Scientist: What surface of the target does this binder cover?

Colleague: It covers a largely hydrophobic patch formed by a helix, nearby strands and their loops, with charged residues around the rim. The target is an Xcc1710-like domain-containing protein from Acidithiobacillus. All structures and outcomes here are computed predictions, plausible but unconfirmed by measurement.

Scientist: The target sequence is: MKLHLQRDAHRNVIHAYGPQGIVIHGENYGQGLLVGAEWLHSPWGPEHADALEFSHFDEVVTRRPDIVLLGTGKHLHFPLELLRALRAAGLAVEVMDTSAACRTYNILLAEDRMVIAALLPPLA

The starting minibinder, 66 residues long, is: DNNEIFSNPRYSLEELRKLSKEELEEMYEIFDSYKEMFAKKGLIGPQSEIIMEYIEEVLEEIEEQQ

Predicted complex (target, then binder):
Amino acid sequence: MKLHLQRDAHRNVIHAYGPQGIVIHGENYGQGLLVGAEWLHSPWGPEHADALEFSHFDEVVTRRPDIVLLGTGKHLHFPLELLRALRAAGLAVEVMDTSAACRTYNILLAEDRMVIAALLPPLA
Amino acid sequence: DNNEIFSNPRYSLEELRKLSKEELEEMYEIFDSYKEMFAKKGLIGPQSEIIMEYIEEVLEEIEEQQ
């Protein structure tokens, strides 16, 4: 029914991603993006994963999602100090390249999980 | 060749090879703890498992070169 369709229409589904950015509700985000089902913040984060800091995740900590998806750009990157700090803050993180994070975000969103994707641009 | 860049496990191993043995061991424990946190919520962290397997591969390479 109508309520179900309206809920789907409000949710931030990632419709496309590629070299030029990430597309949500017809808008292309060429810079970093922090996104949840009913909330979006862009620009977000540094240009490259090695400059990610815990302070970039203040909003994520406040929202307390079930899972954080960290999209590190075109390559998988392992910001150890950040991951340590996120764990200490009680956040569970899956680390992947940004394209994989976009796909995983849509799957988790469709399963009604409280997911937040923290996404550097696909080519970062 | 964009598909190879985004999906190529060679890039994952190259990033891990930049880390020291001690950093790799710590990162392994961090991802293992993420798996436990996911399990408490009824979730599976398949990327964490894949990354832990890659870390084991690089650690084995380091030990073979000693």
């Amino acid at each position: 029914m109508k309520l179900h369709l309206q809920r789907d229409a409000h949710r931030n589904v990632i419709h496309a991603y590629g070299p030029q950015g990430i597309v949500i509700h017809g808008e292309n985000y060429g810079q970093g993006l922090l996104v949840g089902a009913e909330w979006l913040h862009s620009p977000w984060g540094p240009e490259h994963a090695d400059a990610l800091e815990f302070s970039h995740f203040d909003e994520v900590v406040t929202r307390r999602p079930d899972i954080v998806l960290l999209g590190t750009g075109k390559h998988l990157h392992f910001p150890l100090e950040l991951l340590r700090a996120l764990r200490a803050a009680g956040l569970a993180v899956e680390v992947m390249d940004t394209s994989a994070a976009c796909r995983t975000y849509n799957i988790l969103l469709a399963e009604d999980r409280m997911v937040i994707a923290a996404l550097l641009p696909p080519l970062a | 060749d964009n598909n190879e860049i985004f999906s190529n496990p060679r890039y994952s191993l190259e990033e891990l090879r930049k880390l020291s043995k001690e950093e790799l061991e710590e990162m392994y424990e961090i991802f293992d703890s993420y798996k436990e946190m996911f399990a408490k919520k009824g979730l599976i962290g398949p990327q964490s498992e894949i990354i832990m397997e890659y870390i084991e591969e690089v650690l084995e390479e380091i030990e073979e070169q000693q």

What happens with the binder mutations E23L/I30F/Q47R/I51L?

Colleague: The modelled interface deteriorates. Originally, Glu23 and Ile30 in binder helix 2 touch target Leu80 and Arg84, while Gln47 and Ile51 in helix 3 meet target Glu94, Met96 and Phe78. The candidate has no reliable placement, and no single mutation can be blamed.

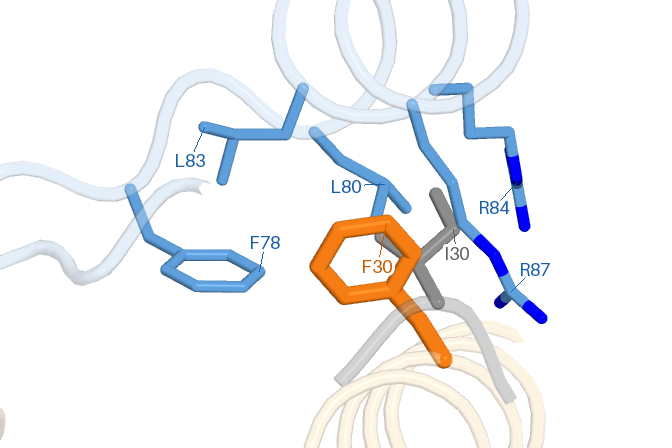
I30F near target Phe78, Leu83 and Arg84, with the old side chain gray, the new one orange and target residues blue. Only one of the repeated predictions is pictured each time, with dashes for its possible hydrogen bonds; some don't hold up in repeat predictions, and the text doesn't count them.

Scientist: What about E15F/S33M/M37K/K41E?

Colleague: The modelled interface deteriorates here too, leaving the pose uncertain. Binder Glu15 and Ser33 originally hydrogen-bond to target His77 and Arg87, Met37 covers target Gly90 through Ala92, and Lys41 forms a salt bridge with target Asp66. Glutamate could repel that aspartate, but its effect isn't isolated.

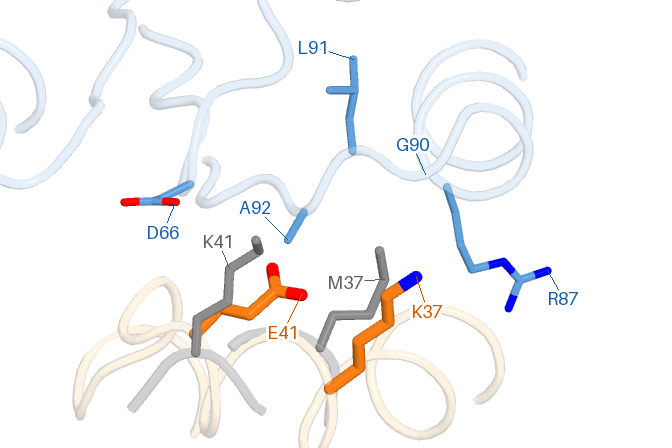
M37K/K41E overlaid on the earlier pose, near target Asp66, Arg87 and Ala92.

Scientist: And I5Y/I30W/M37F/F38M?

Colleague: The modelled interface fares about the same, so the start remains the running best. Binder Tyr5 reaches target Met96, Trp30 spreads across target Phe78 and the adjoining helix, and Phe37 trades target Gly90 for Arg87. However, binder Met38 keeps only target Ala92, and Glu15 loses packing as the pose shifts. Gains and losses may cancel.

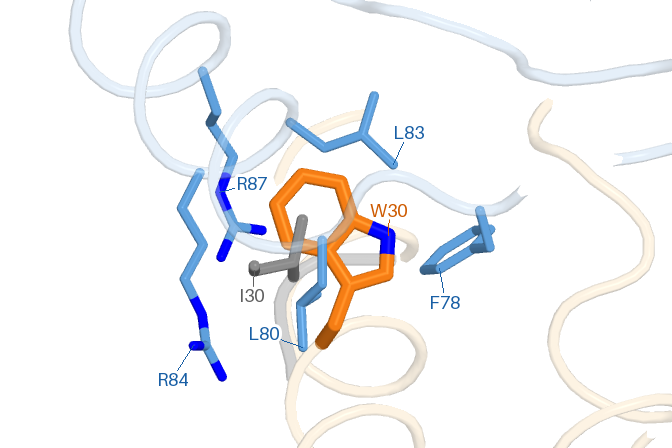
I30W among target Phe78, Leu80, Leu83, Arg84 and Arg87.

Scientist: What does I5P do in the binder's opening loop?

Colleague: It makes the modelled interface deteriorate, with no dependable pose. Binder Ile5 only grazes target Lys74, so the contacts don't explain this.

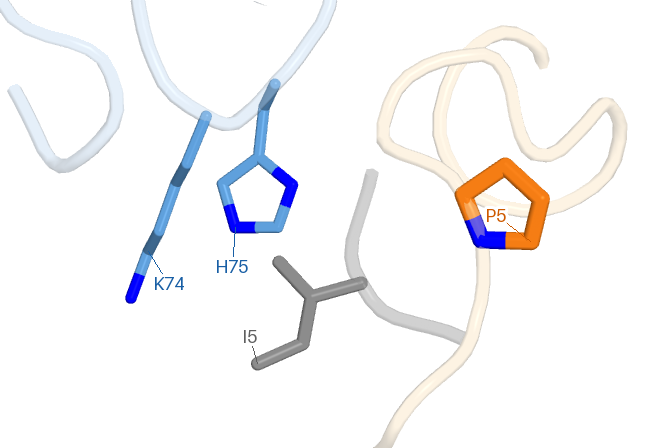
I5P overlaid on the earlier pose, near target Lys74 and His75.

Scientist: How about K41T, at the end of helix 2?

Colleague: Again the modelled interface deteriorates, and the placement is unclear. Binder Lys41 pairs with target Asp66, while its backbone hydrogen-bonds to target Arg113. Threonine is short and uncharged, so it probably cannot replace the Asp66 pairing.

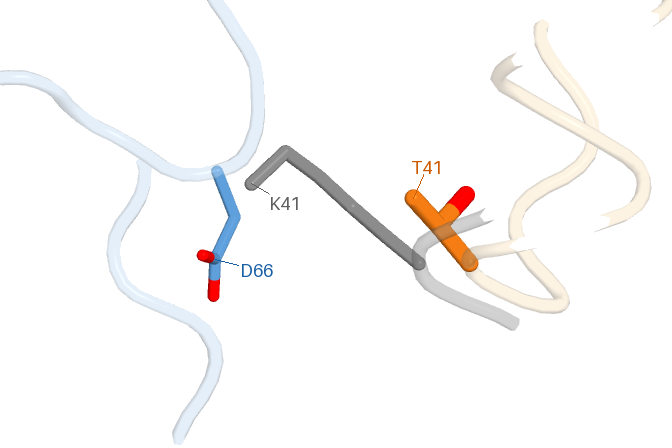
K41T overlaid on the earlier pose, beside target Asp66.

Scientist: What comes of E15Q/Y34M?

Colleague: The modelled interface improves, making this candidate the running best. Binder Met34, in helix 2, gives up tyrosine's hydrogen bond to the target Leu83 backbone but still rests against Arg87, Ala92 and Val93. In helix 1, Gln15 only brushes target His77 and Phe78, losing the His77 hydrogen bond, while binder Glu26 gains packing against target Arg84. Flexible methionine may fit this surface better, though neither mutation can take sole credit.

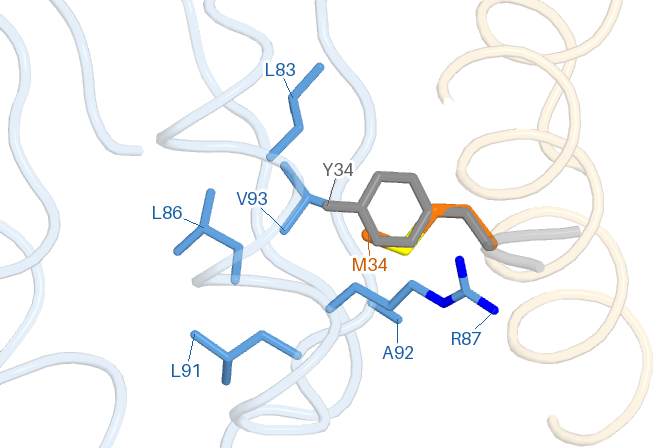
Y34M beside target Leu83, Arg87, Ala92 and Val93.

Scientist: From there, what does M37G do?

Colleague: The modelled interface deteriorates. Binder Met37 lies over target Gly90, Leu91 and Ala92, whereas glycine holds no lasting contact. Losing that nonpolar cover probably matters, and glycine may also loosen helix 2.

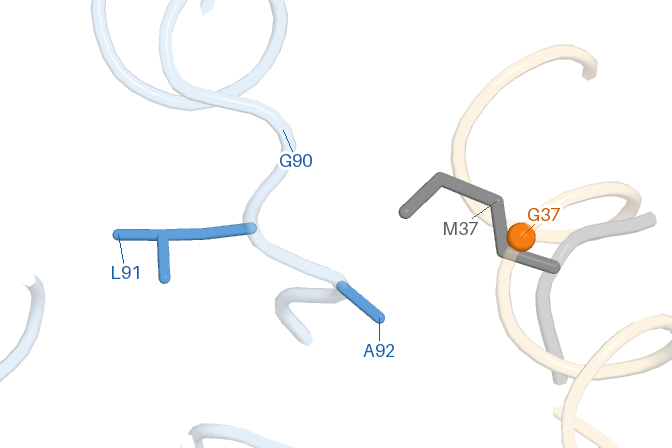
M37G opposite target Gly90, Leu91 and Ala92.

Scientist: And L43F/S48K, in the connecting loop and helix 3?

Colleague: With this pair, the modelled interface deteriorates. Binder Phe43 keeps target Ile67 but exchanges Arg113 for Leu108. Binder Ser48 hydrogen-bonds to target Glu94 through both backbone and side chain; lysine substitutes a salt bridge and a bond to the target Val93 backbone. Binder Met34 also loses target Ala92. The larger residues may disturb a close fit.

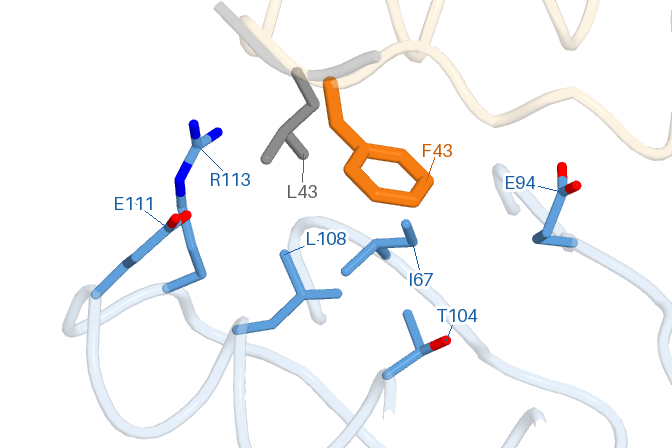
L43F near target Ile67, Leu108 and Arg113.

Scientist: What about S12A, in helix 1?

Colleague: The modelled interface improves, and Ala12 joins the running best. Both serine and alanine sit against target Phe78. Alanine plausibly offers the ring a less polar neighbour while favoring the helix.

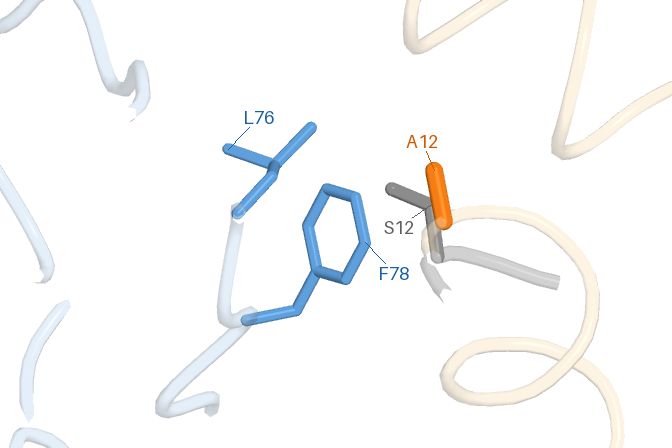
S12A beside target Leu76 and Phe78.

Scientist: How does I5P fare on this background?

Colleague: The modelled interface is essentially unchanged, and proline isn't kept. Neither residue maintains contact with the target. The same mutation is harmful in the starting design, so its effect seems to depend on the surrounding sequence.

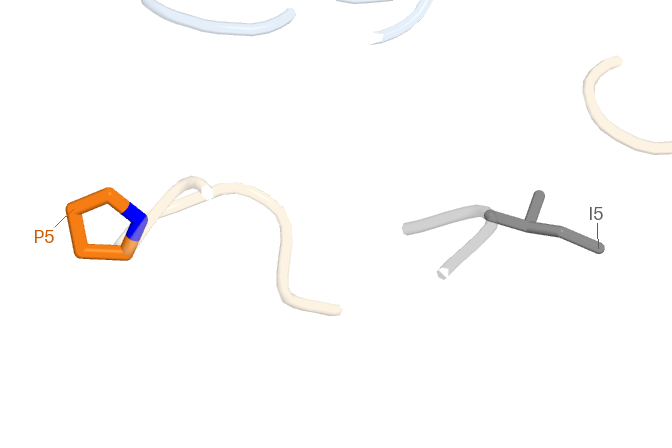
I5P, with the old binder overlaid on the new pose and no target residue close enough to draw.

Scientist: What happens with Y11L/M27A?

Colleague: The modelled interface deteriorates. Binder Tyr11 leans on target His75 and His77, whereas leucine scarcely reaches His75. Shortening binder Met27 in helix 2 preserves contact with target Leu80 but loses Phe78. Binder Ala12 and Ile30 also lose target Phe78 and Arg87, respectively. Thinner packing around Phe78 is a likely contributor.

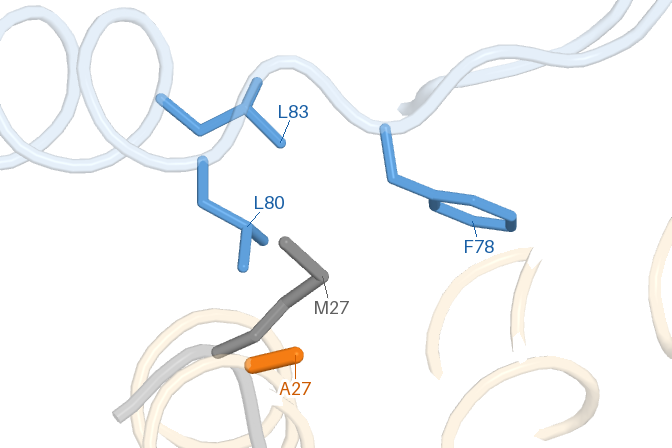
M27A near target Phe78, Leu80 and Leu83.

Scientist: And E23I by itself?

Colleague: That candidate's modelled interface deteriorates. Binder Glu23 lies against target Leu80, which isoleucine hardly touches despite being hydrophobic. Binder Met37 gains target Arg87, but helix 1 loses contacts with target His75 and Phe78. Glutamate's longer reach may suit this edge better.

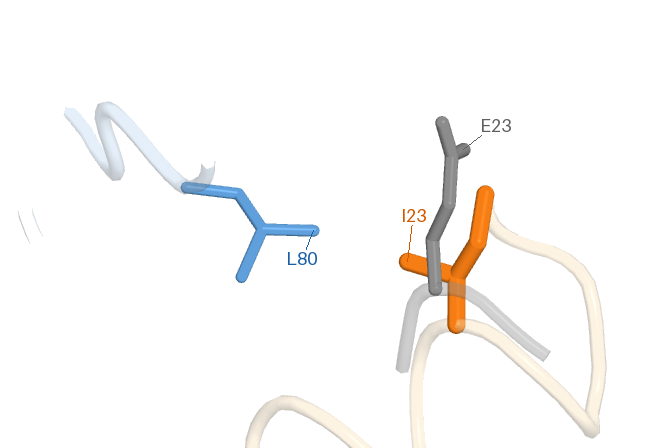
E23I beside target Leu80.

Scientist: What does I30D do?

Colleague: The modelled interface deteriorates sharply. Binder Ile30 nestles against target Leu83, Arg84 and Arg87. Aspartate forms salt bridges with both arginines but loses Leu83, and binder Glu23 loses target Leu80. The new charge pairs apparently cannot repay the lost hydrophobic packing and the cost of taking a carboxylate out of water.

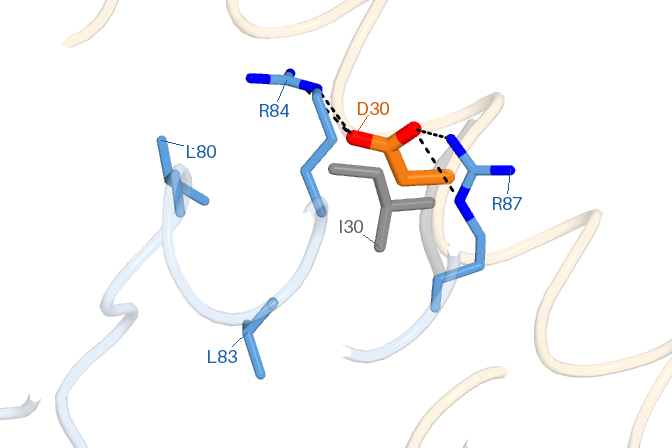
I30D among target Leu80, Leu83, Arg84 and Arg87.

Scientist: How about F38L, further along helix 2?

Colleague: Here the modelled interface improves, and Leu38 is carried forward. It retains phenylalanine's contacts with target Ile67, Ala92 and Glu94, dropping Val93. A smaller hydrophobic side chain may settle more comfortably against these strands.

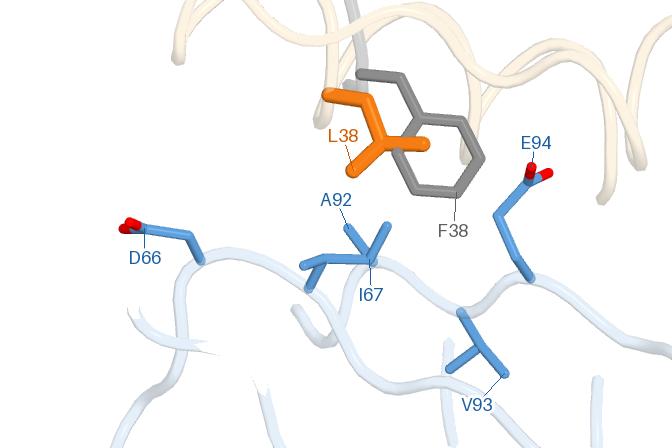
F38L against target Ile67, Ala92, Val93 and Glu94.

Scientist: What follows from F6E/S7P/K41R/G45A?

Colleague: The modelled interface improves, and all four enter the running best. Target Leu76 gains packing from binder Pro7 and Ile51, and its backbone gains a hydrogen bond with binder Gln15. Binder Arg41 bonds to the target Asp66 backbone, replacing lysine's salt bridge and its bond to the target Pro65 backbone, while binder Leu43 loses Asp66. In the binder's loops, Glu6 has no persistent contact and Ala45 only skims target Glu94, like their predecessors. Engaging Leu76 may help, but the contributions can't be separated.

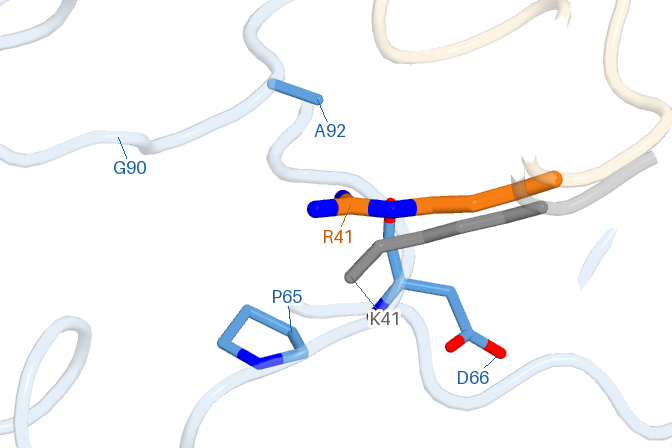
K41R near target Pro65, Asp66, Gly90 and Ala92.

Scientist: And E4R/R41K?

Colleague: The modelled interface holds level, so the running best stands. In the opening loop, binder Arg4 makes only a glancing new contact with target Arg103. Binder Lys41 loses the bond to the target Asp66 backbone but keeps its packing there and its backbone bond to target Arg113. Either long, positive side chain seems acceptable.

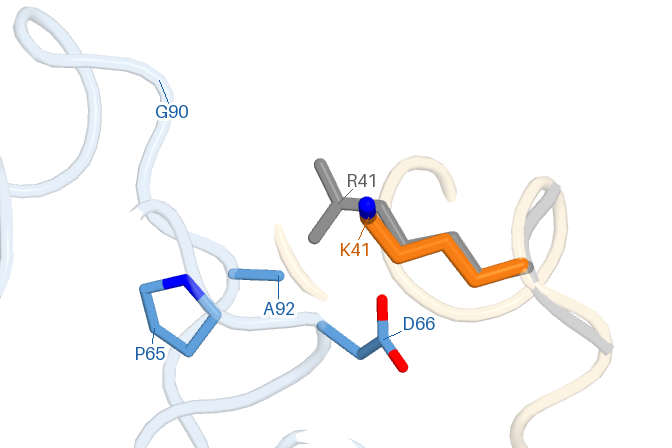
R41K near target Pro65, Asp66, Gly90 and Ala92.

Scientist: What about E4R/Y11E?

Colleague: The modelled interface neither improves nor deteriorates appreciably, and neither mutation is kept. Binder Arg4 finds no stable partner. Binder Glu11 preserves tyrosine's contact with target His75 and adds a hydrogen bond to it, suggesting that an aromatic ring isn't essential here.

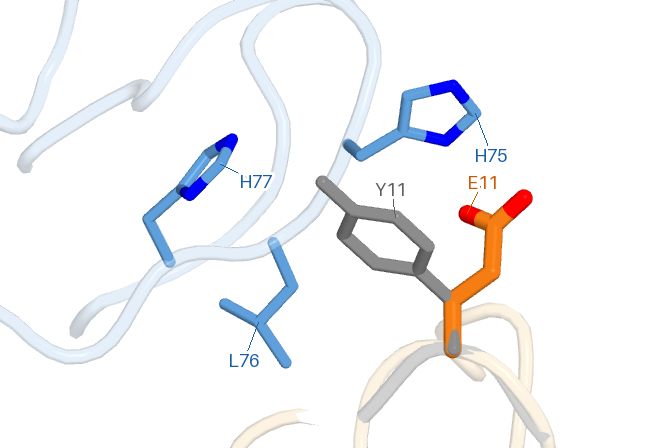
Y11E beside target His75, Leu76 and His77.

Scientist: Which design is best overall?

Colleague: The one carrying F6E/S7P/S12A/E15Q/Y34M/F38L/K41R/G45A. Its modelled interface improves greatly over the start and is confidently predicted.

Its sequence is: DNNEIEPNPRYALEQLRKLSKEELEEMYEIFDSMKEMLAKRGLIAPQSEIIMEYIEEVLEEIEEQQ

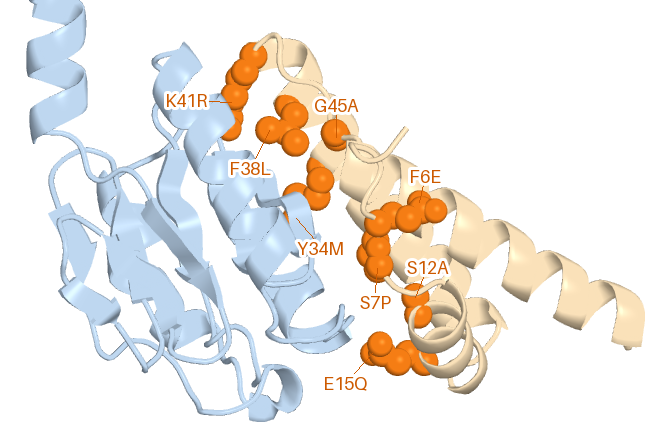
The whole final complex, with the target pale blue, the binder pale orange and side chains that differ from the start as orange spheres.

Scientist: So what does this target want from a binder?

Colleague: The predictions favor a hydrophobic face on binder helix 2. Met27, Ile30 and Phe31 cover target Phe78 and the adjoining helix, while binder Met34, Met37 and Leu38 surround target Ala92. Single mutations support isoleucine over aspartate at binder position 30, methionine over glycine at 37, and leucine over phenylalanine at 38. Small, nonpolar Ala12 joins binder Pro7, Leu16 and Ile51 in covering the target's Leu76 and Phe78 loop.

Around that core, the favored design pairs binder Glu26 with target Arg84, and hydrogen-bonds binder Gln47 and Ser48 to target Glu94. It keeps binder Glu23 beside target Leu80, and a long, positive side chain at binder position 41 beside target Asp66. The predictions argue against isoleucine at 23, threonine at 41, stripping side chains from the hydrophobic face, or placing an acid at 30, even when it forms salt bridges.